Student: How does an antibody grip a surface where acidic side chains lie among aromatic and greasy ones? The target is a DUF5818 domain-containing protein from Polymorphobacter.

Target sequence: MPCSTHHSLKGRLVATRHGFALDTDSGGRWRLDITDPHAATWLVSKQVVVTGPRAGVDLLEVDMITLPD

Starting antibody Fv: VH: QVQLVQSGAEVKKPGASVKVSCKASGYTLAFDVVHWVRQAPGQGLEWMGRINGQAGDTKYAPRLQDRVTMTRDTSTSTVYMELSSLRSEDTAVYYCASYYRRRFYWGQGTTVTVSS VL: DVVMTQSPLSLPVTLGQPASISCKSSQSLVFSKGKTYLNWFQQRPGQSPRRLIYQVSNRDPGVPDRFSGSGSGTDFTLKISRVEAEDVGVYYCLQITLDGALFGQGTRLEIK

A model of the two together, with the target as the first chain:
Amino acid sequence: MPCSTHHSLKGRLVATRHGFALDTDSGGRWRLDITDPHAATWLVSKQVVVTGPRAGVDLLEVDMITLPD
Amino acid sequence: QVQLVQSGAEVKKPGASVKVSCKASGYTLAFDVVHWVRQAPGQGLEWMGRINGQAGDTKYAPRLQDRVTMTRDTSTSTVYMELSSLRSEDTAVYYCASYYRRRFYWGQGTTVTVSS
Amino acid sequence: DVVMTQSPLSLPVTLGQPASISCKSSQSLVFSKGKTYLNWFQQRPGQSPRRLIYQVSNRDPGVPDRFSGSGSGTDFTLKISRVEAEDVGVYYCLQITLDGALFGQGTRLEIK
Repeated sequence: MPCSTHHSLKGRLVATRHGFALDTDSGGRWRLDITDPHAATWLVSKQVVVTGPRAGVDLLEVDMITLPD
Repeated sequence: QVQLVQSGAEVKKPGASVKVSCKASGYTLAFDVVHWVRQAPGQGLEWMGRINGQAGDTKYAPRLQDRVTMTRDTSTSTVYMELSSLRSEDTAVYYCASYYRRRFYWGQGTTVTVSS
Repeated sequence: DVVMTQSPLSLPVTLGQPASISCKSSQSLVFSKGKTYLNWFQQRPGQSPRRLIYQVSNRDPGVPDRFSGSGSGTDFTLKISRVEAEDVGVYYCLQITLDGALFGQGTRLEIK
């Protein structure tokens, strides 16, 4: 049975001392593994959509990060 | 298959401008950052700047910021790097490079020769 | 001005032996709130560069496990545990900063 680990999450992008994170509307926080921070820095404090596979407890390896709409 | 394909070699005189294209296939540049890096003959890599394909915003290396312009065309998945007021020191191979799905892809390089 | 300095600049190595390349920043470059984005690239003769390591120590997909990265603060190291013939080329560190990116000057690895 194929099992999808890919997620599409909406929330507010934050910068922390340990890197980037996503604060979701449900109140959870996902840690984001972003290999090029230039894809993320202009989006800090904005609502974003993040896609990519789950790689650990509340850890997302980011394939894409975009504005909603 | 993700590929970055650059325009062909250019020969220019000092004072001219050059515009190098970088076309992506297999993904949409509108959601990625494209970096430009050059390498003069026998020298190391020099970061020139980057453009965000989604927003169109740019950051340029301070040494080049007065002479470099980066643009994109999301409908053709193409980015452009234009370098003006060319000097002989600008002779180099110019590369585009982009992240996609956690991989770093490089174009094949574009040789620009500036000679009087 | 921040400078990334690699040593050695030339590294002749016997096949099967280890290699170690140092990359040092003149100042600690803390990308927003403490994270360091230090990458390592390989450029084989006549080829475009390829990324080996991102964020100090993470290998890109398909990179052999004989390549490892480490370091913190201003001091970073790329190690090759056993050099193979295909490892010939120039190795660059790259630190991504808030305002751009900075390459080291490169280390040429050759088989002696």

Tutor: It needs partners for the charges and close packing for the rest. Every structure and binding change here is a computed prediction, not an observation. Numbering runs sequentially along each antibody chain, and each step is compared with the current lead, initially the starting design.

Student: Is binding preserved with heavy-chain R102K + light-chain G34S + K35I?

Tutor: No, predicted binding is reduced. Heavy-chain Arg102 forms salt bridges with target Asp33 and Glu61 and hydrogen-bonds to the Asp33 backbone. Lysine, with fewer hydrogen-bond donors, keeps only the Asp33 bridge among these. That may outweigh light-chain Ser34's new bond to the target Arg17 backbone.

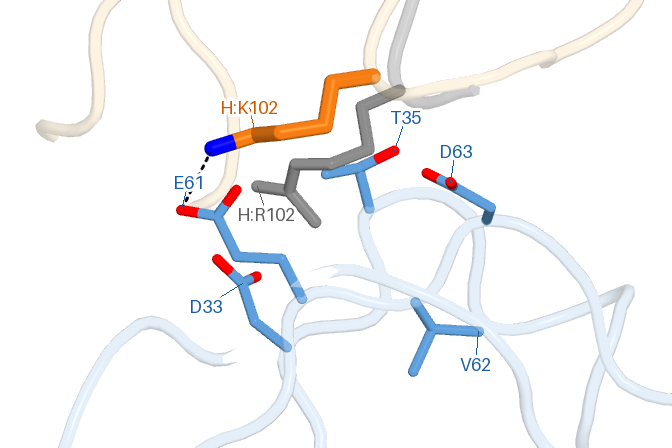
Heavy-chain R102K near target Asp33 and Glu61, with the old side chain gray, the new one orange and target residues blue. The close-ups each come from a single predicted structure, whose polar contacts are dashed; only those that persist from model to model count as bonds in the text.

Student: Is heavy-chain R102Y + light-chain F31W + S32H bad news for binding?

Tutor: Yes, very bad news in the prediction. No reliable pose emerges, so the new contacts are unknown. Tyrosine cannot reproduce the arginine's salt bridges, and tryptophan may crowd target Pro37 and Thr41, where light-chain Phe31 rests.

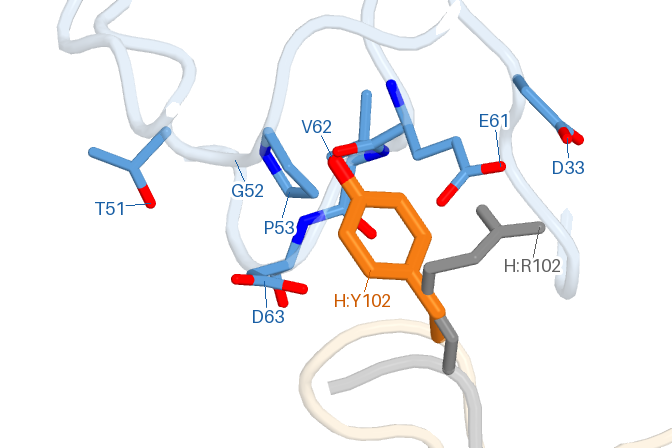
Heavy-chain R102Y laid onto the earlier pose, near target Asp33 and Glu61.

Student: Does heavy-chain D57E + light-chain K33N strengthen binding?

Tutor: Yes, predicted binding strengthens, and this becomes the current lead. Light-chain Lys33 lies against target Thr16, whereas asparagine settles against target Gly19 with a backbone-to-backbone hydrogen bond. That closer fit may help. Heavy-chain position 57 only grazes target Trp42 either way, though its contribution cannot be separated.

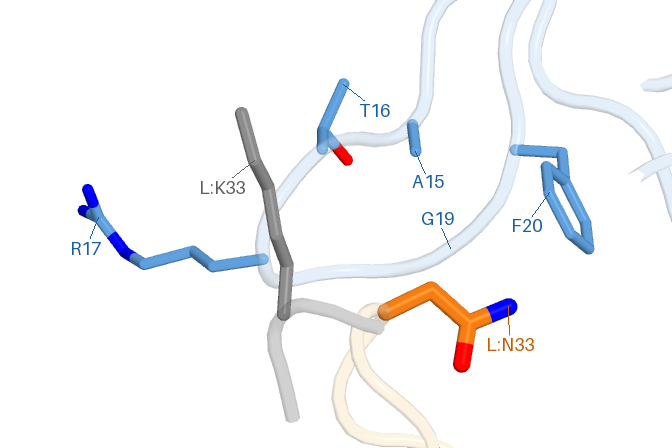
Light-chain K33N near target Thr16 and Gly19.

Student: Would light-chain F31Y + G100E make a stronger or weaker candidate?

Tutor: Much weaker, the prediction suggests, and without a dependable pose. In the lead, light-chain Phe31 touches target Pro37 and Thr41, and the light-chain Gly100 backbone bonds to target His38. Glutamate may be too bulky there, or the added hydroxyl at 31 may fit poorly.

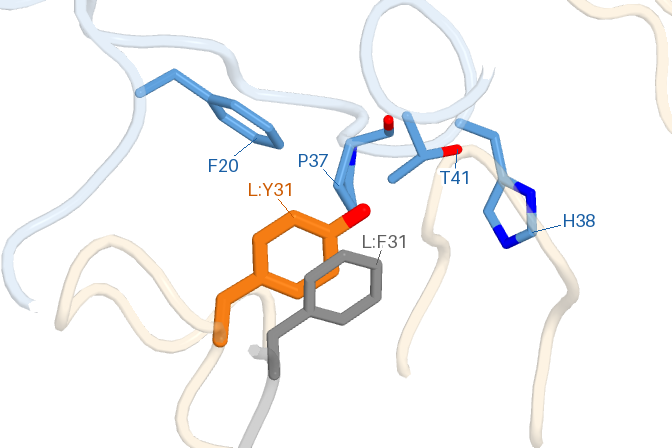
Light-chain F31Y laid onto the earlier pose, near target Pro37 and Thr41.

Student: Does heavy-chain Q54Y + R102H + light-chain Y54S strengthen the hold?

Tutor: No, the predicted hold is far weaker, and the pose is uncertain. Heavy-chain Gln54 normally contacts target Trp42 and Leu67, and light-chain Tyr54 covers target Thr35. Both are at risk, while histidine, shorter and mostly neutral, probably substitutes poorly for arginine beside the target's acids.

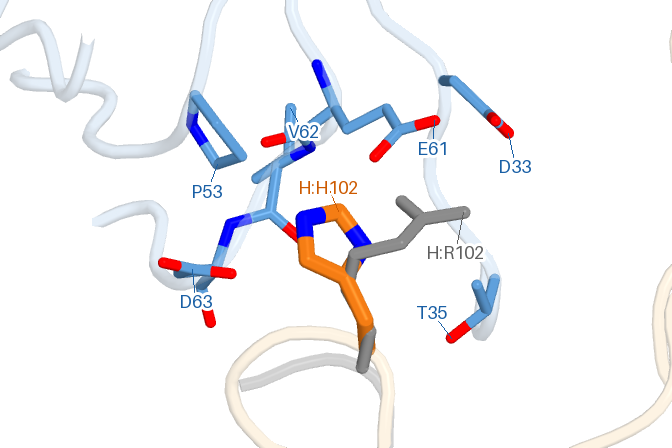
Heavy-chain R102H laid onto the earlier pose, near target Asp33 and Glu61.

Student: Is binding preserved with light-chain N33D + Y37E?

Tutor: No, predicted binding falls sharply, with no trustworthy pose. Light-chain Tyr37's ring, which sits on target Pro37, is gone. Both replacements also add negative charge, which an acidic site plausibly repels.

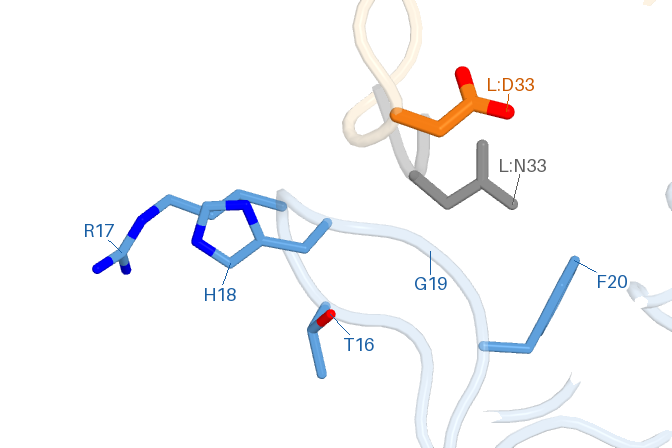
Light-chain N33D near target Arg17 and Gly19.

Student: Is heavy-chain F31Y + light-chain Y37W + A101Y bad news?

Tutor: No, it is predicted to be good news, and all three carry forward. Light-chain Trp37 keeps target Pro37, also reaches Phe20 and Thr35, and hydrogen-bonds to the Ile34 backbone. Light-chain Tyr101 bonds to target Asp36, where alanine has no stable contact. Heavy-chain Tyr31 retains phenylalanine's packing on target Met64 and Thr66. The light-chain rings, offering both surface and donors, seem the likelier contributors.

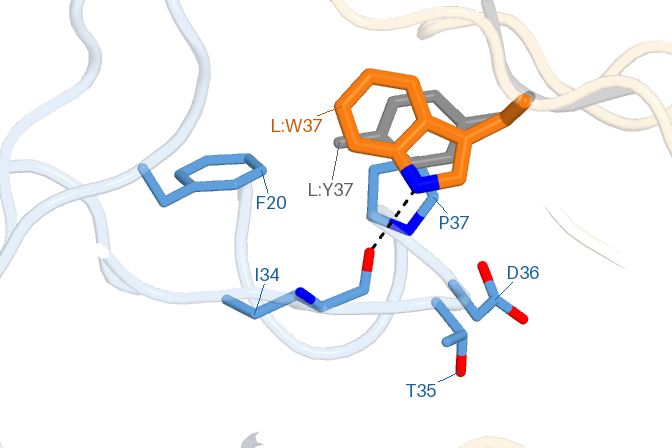
Light-chain Y37W near target Phe20, Ile34 and Pro37.

Student: Does heavy-chain R50T + Y99G + R101K strengthen binding?

Tutor: No, modelled binding weakens. Heavy-chain Arg50 bonds to and packs against target His38, whereas threonine touches target Trp42 instead. Glycine gives up heavy-chain Tyr99's contacts with target Thr35, Asp36 and Ala39. Heavy-chain Lys101 keeps target Asp63 but loses Met64. Any of these losses could matter.

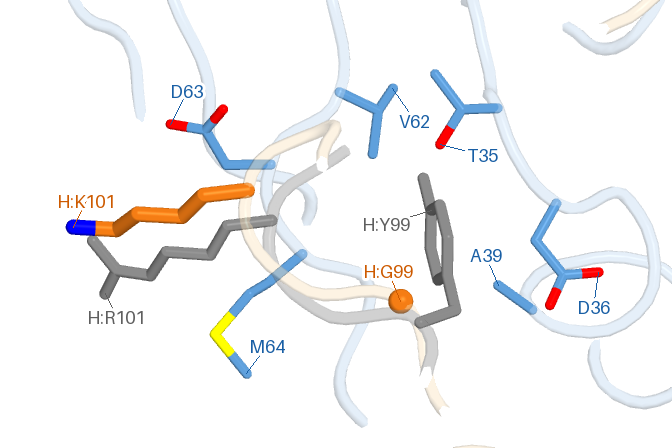
Heavy-chain Y99G + R101K near target Thr35, Asp36 and Asp63.

Student: Would heavy-chain R102Q + light-chain G100E be stronger or weaker?

Tutor: Far weaker, by prediction. Glutamine bonds to target Asp63 but surrenders both the salt bridge and the backbone bond to target Asp33, suggesting that polarity alone is insufficient. Light-chain Glu100, like the glycine, only brushes target His38, yet could share the blame.

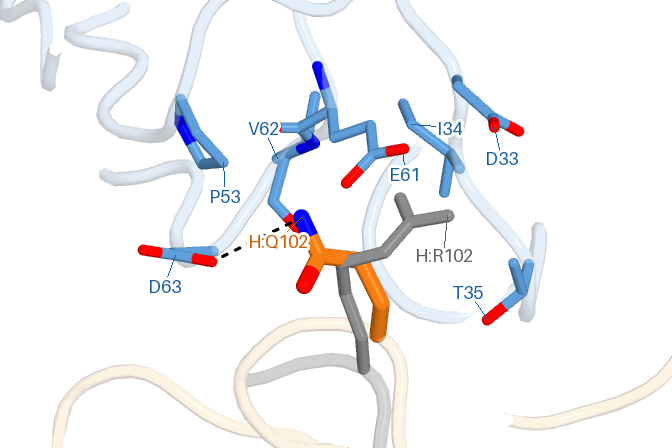
Heavy-chain R102Q near target Asp33 and Asp63.

Student: Does heavy-chain Y31A + light-chain L98F + Y101F strengthen the hold?

Tutor: No, the computed hold weakens greatly. Alanine scarcely reaches target Met64 and Thr66, which heavy-chain Tyr31 covers. Light-chain Phe101 lacks the hydroxyl that bonds to target Asp36. Light-chain Phe98 gains a backbone bond to target His38, apparently too little compensation.

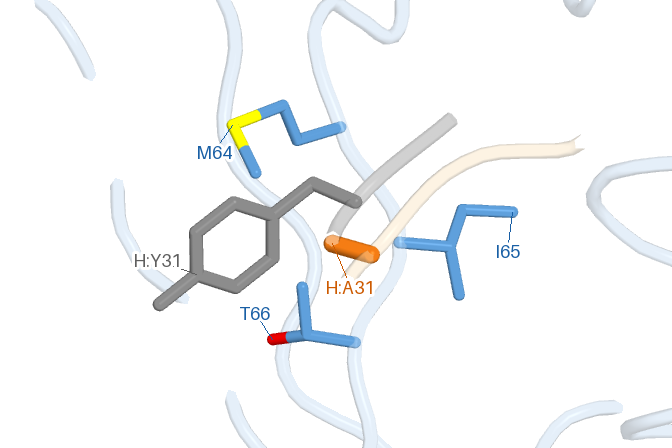
Heavy-chain Y31A near target Met64 and Thr66.

Student: Is binding preserved with light-chain K35A + W37Y?

Tutor: No, it is predicted to decline. Tyrosine keeps target Pro37 but loses Phe20, Thr35 and the Ile34 backbone bond. Light-chain position 35 makes only glancing contact before and after, so losing the larger indole ring is the likelier cause.

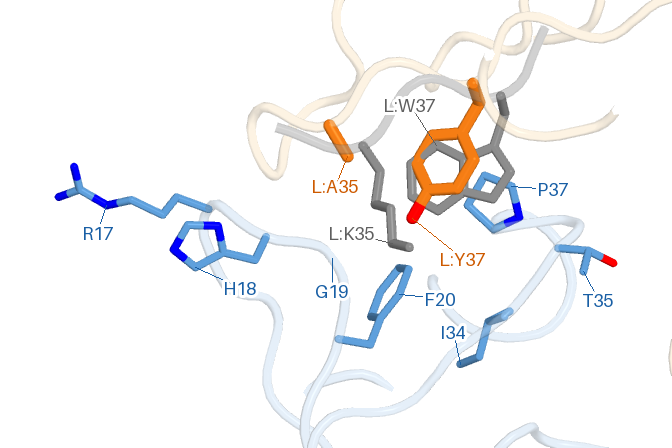
Light-chain K35A + W37Y near target Phe20, Ile34 and Pro37.

Student: Is heavy-chain Q54R + light-chain G100Y + Y101H bad news?

Tutor: Yes, the predicted loss is large, and no pose is convincing. The replacements endanger heavy-chain Gln54's bond to the target Leu67 backbone and light-chain Tyr101's bond to target Asp36. A ring replacing glycine might also distort that light-chain loop.

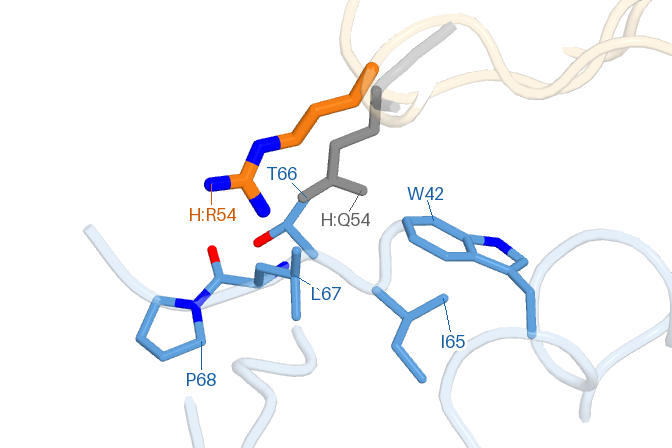
Heavy-chain Q54R laid onto the earlier pose, near target Trp42 and Leu67.

Student: Does heavy-chain R50G + light-chain G34F strengthen binding?

Tutor: No, predicted binding gets much weaker. Glycine removes heavy-chain Arg50's bond and packing with target His38, and nearby contacts with target Trp42 rearrange. Light-chain Phe34 gains packing on target Arg17 and Gly19, which seemingly cannot offset that disruption.

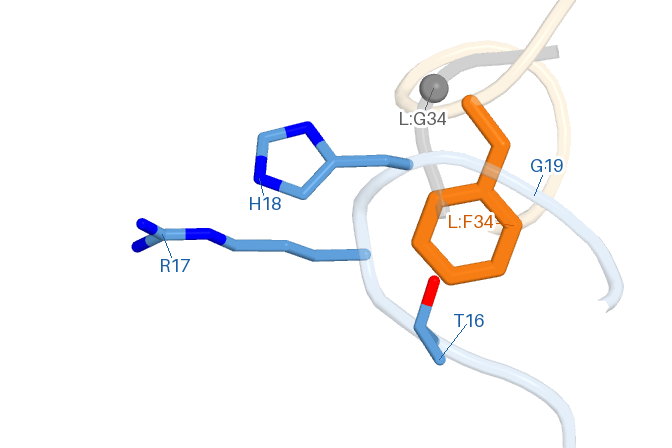
Light-chain G34F near target Arg17 and Gly19.

Student: Would heavy-chain Y31M + light-chain Q55R be stronger or weaker?

Tutor: Weaker, in the model. At light-chain 55, arginine turns glutamine's hydrogen bond with target Asp33 into a salt bridge. However, heavy-chain Met31 holds no lasting contact, leaving target Met64 and Thr66 without the ring, which may cost more.

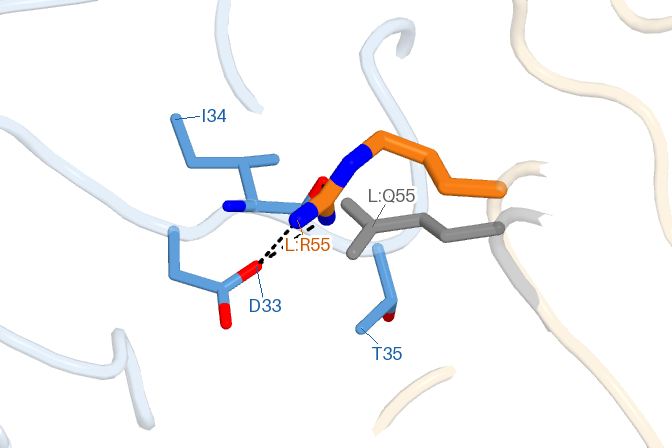
Light-chain Q55R near target Asp33 and Ile34.

Student: Does heavy-chain Y99T + light-chain F31L strengthen the hold?

Tutor: Yes, the predicted hold strengthens, making this the current lead. The contacts don't readily explain it. Heavy-chain Tyr99 bonds to target Thr35 and packs against Asp36 and Ala39, while threonine hardly touches the target. Light-chain 31 now has no stable contact as either residue. Heavy-chain Arg102 gains packing on target Thr35, perhaps because it has more room.

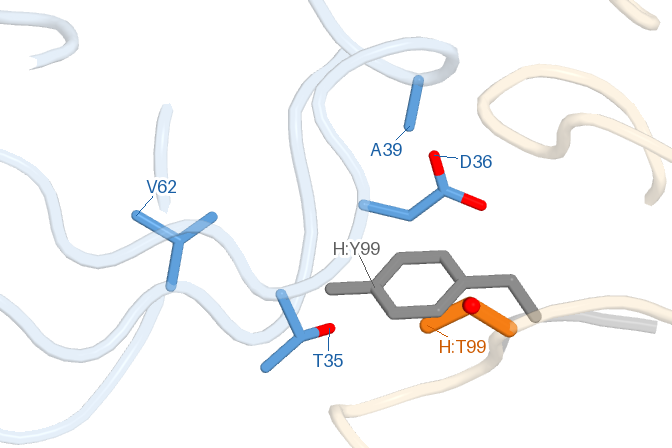
Heavy-chain Y99T near target Thr35, Asp36 and Ala39.

Student: Is binding preserved with heavy-chain R102L + light-chain G100L?

Tutor: No, predicted binding drops steeply. Heavy-chain Leu102 keeps target Thr35 but loses Asp33, Glu61 and Val62, and a hydrocarbon cannot pair with acids. Light-chain Leu100 still only skims target His38, so its role is unclear.

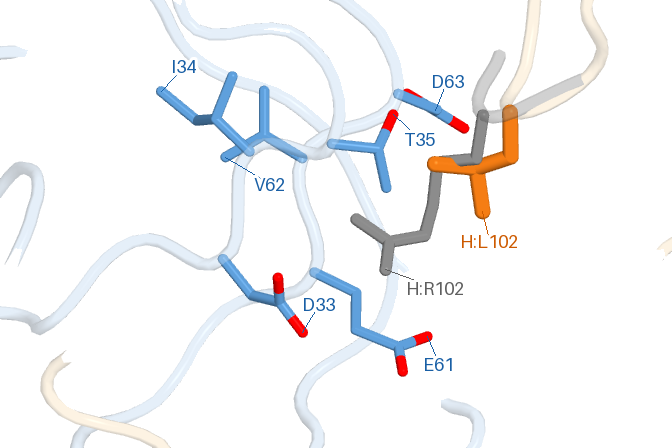
Heavy-chain R102L near target Asp33, Thr35 and Glu61.

Student: Is heavy-chain V33A + T99Y + light-chain Y54F bad news?

Tutor: Yes, it is bad news for predicted binding. Heavy-chain Ala33 keeps target His38 but loses valine's contact with Ala39. Heavy-chain Tyr99 again packs on target Thr35 and Asp36, and light-chain Phe54 covers Thr35 as tyrosine does. Restoring the ring at 99 thus fails to rescue this combination.

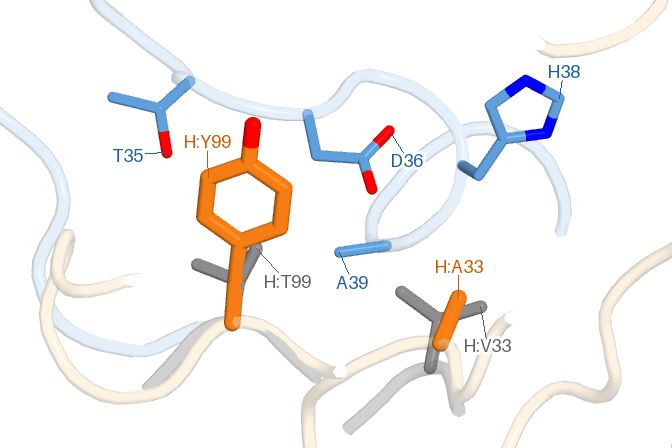
Heavy-chain V33A + T99Y near target Asp36, His38 and Ala39.

Student: Which design comes out best overall?

Tutor: The one carrying heavy-chain F31Y + D57E + Y99T + light-chain F31L + K33N + Y37W + A101Y. It is predicted to bind far better than the start, with a confidently modelled interface.

Final sequence: VH: QVQLVQSGAEVKKPGASVKVSCKASGYTLAYDVVHWVRQAPGQGLEWMGRINGQAGETKYAPRLQDRVTMTRDTSTSTVYMELSSLRSEDTAVYYCASTYRRRFYWGQGTTVTVSS VL: DVVMTQSPLSLPVTLGQPASISCKSSQSLVLSNGKTWLNWFQQRPGQSPRRLIYQVSNRDPGVPDRFSGSGSGTDFTLKISRVEAEDVGVYYCLQITLDGYLFGQGTRLEIK

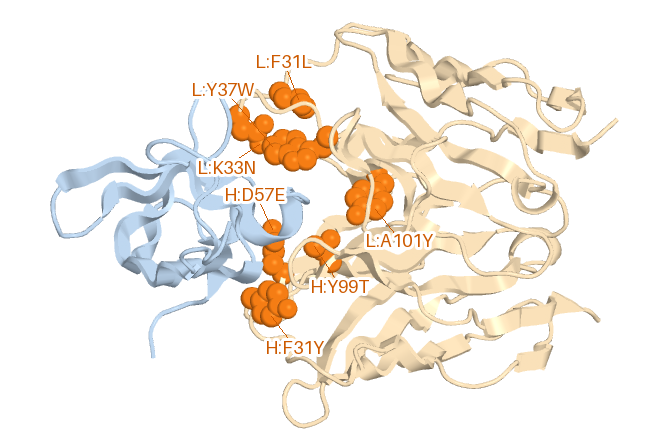
The whole final complex, with the target pale blue, the binder pale orange and side chains that differ from the start as orange spheres.

Student: So what does this target want from a binder?

Tutor: The predictions favor hydrogen-bond donors at its acids. Heavy-chain Arg102 and light-chain Gln55 meet target Asp33, while heavy-chain His35 and light-chain Tyr101 meet target Asp36. Heavy-chain Arg50 and Val33 hold target His38, and heavy-chain Asn52, Gln54 and Ala55 lie against target Trp42.

They also favor rings on two patches: light-chain Trp37 over target Phe20 and Pro37, bonding to the Ile34 backbone, and heavy-chain Tyr31 over target Met64 and Thr66. Bulk is not always preferred, since the best design has threonine at heavy-chain 99 and glycine at light-chain 100.

They argue against replacing heavy-chain Arg102 or Arg50, giving up those rings, enlarging light-chain Gly100, or adding acids at light-chain 33 and 37. Because every step combines replacements, each single-position preference remains an inference.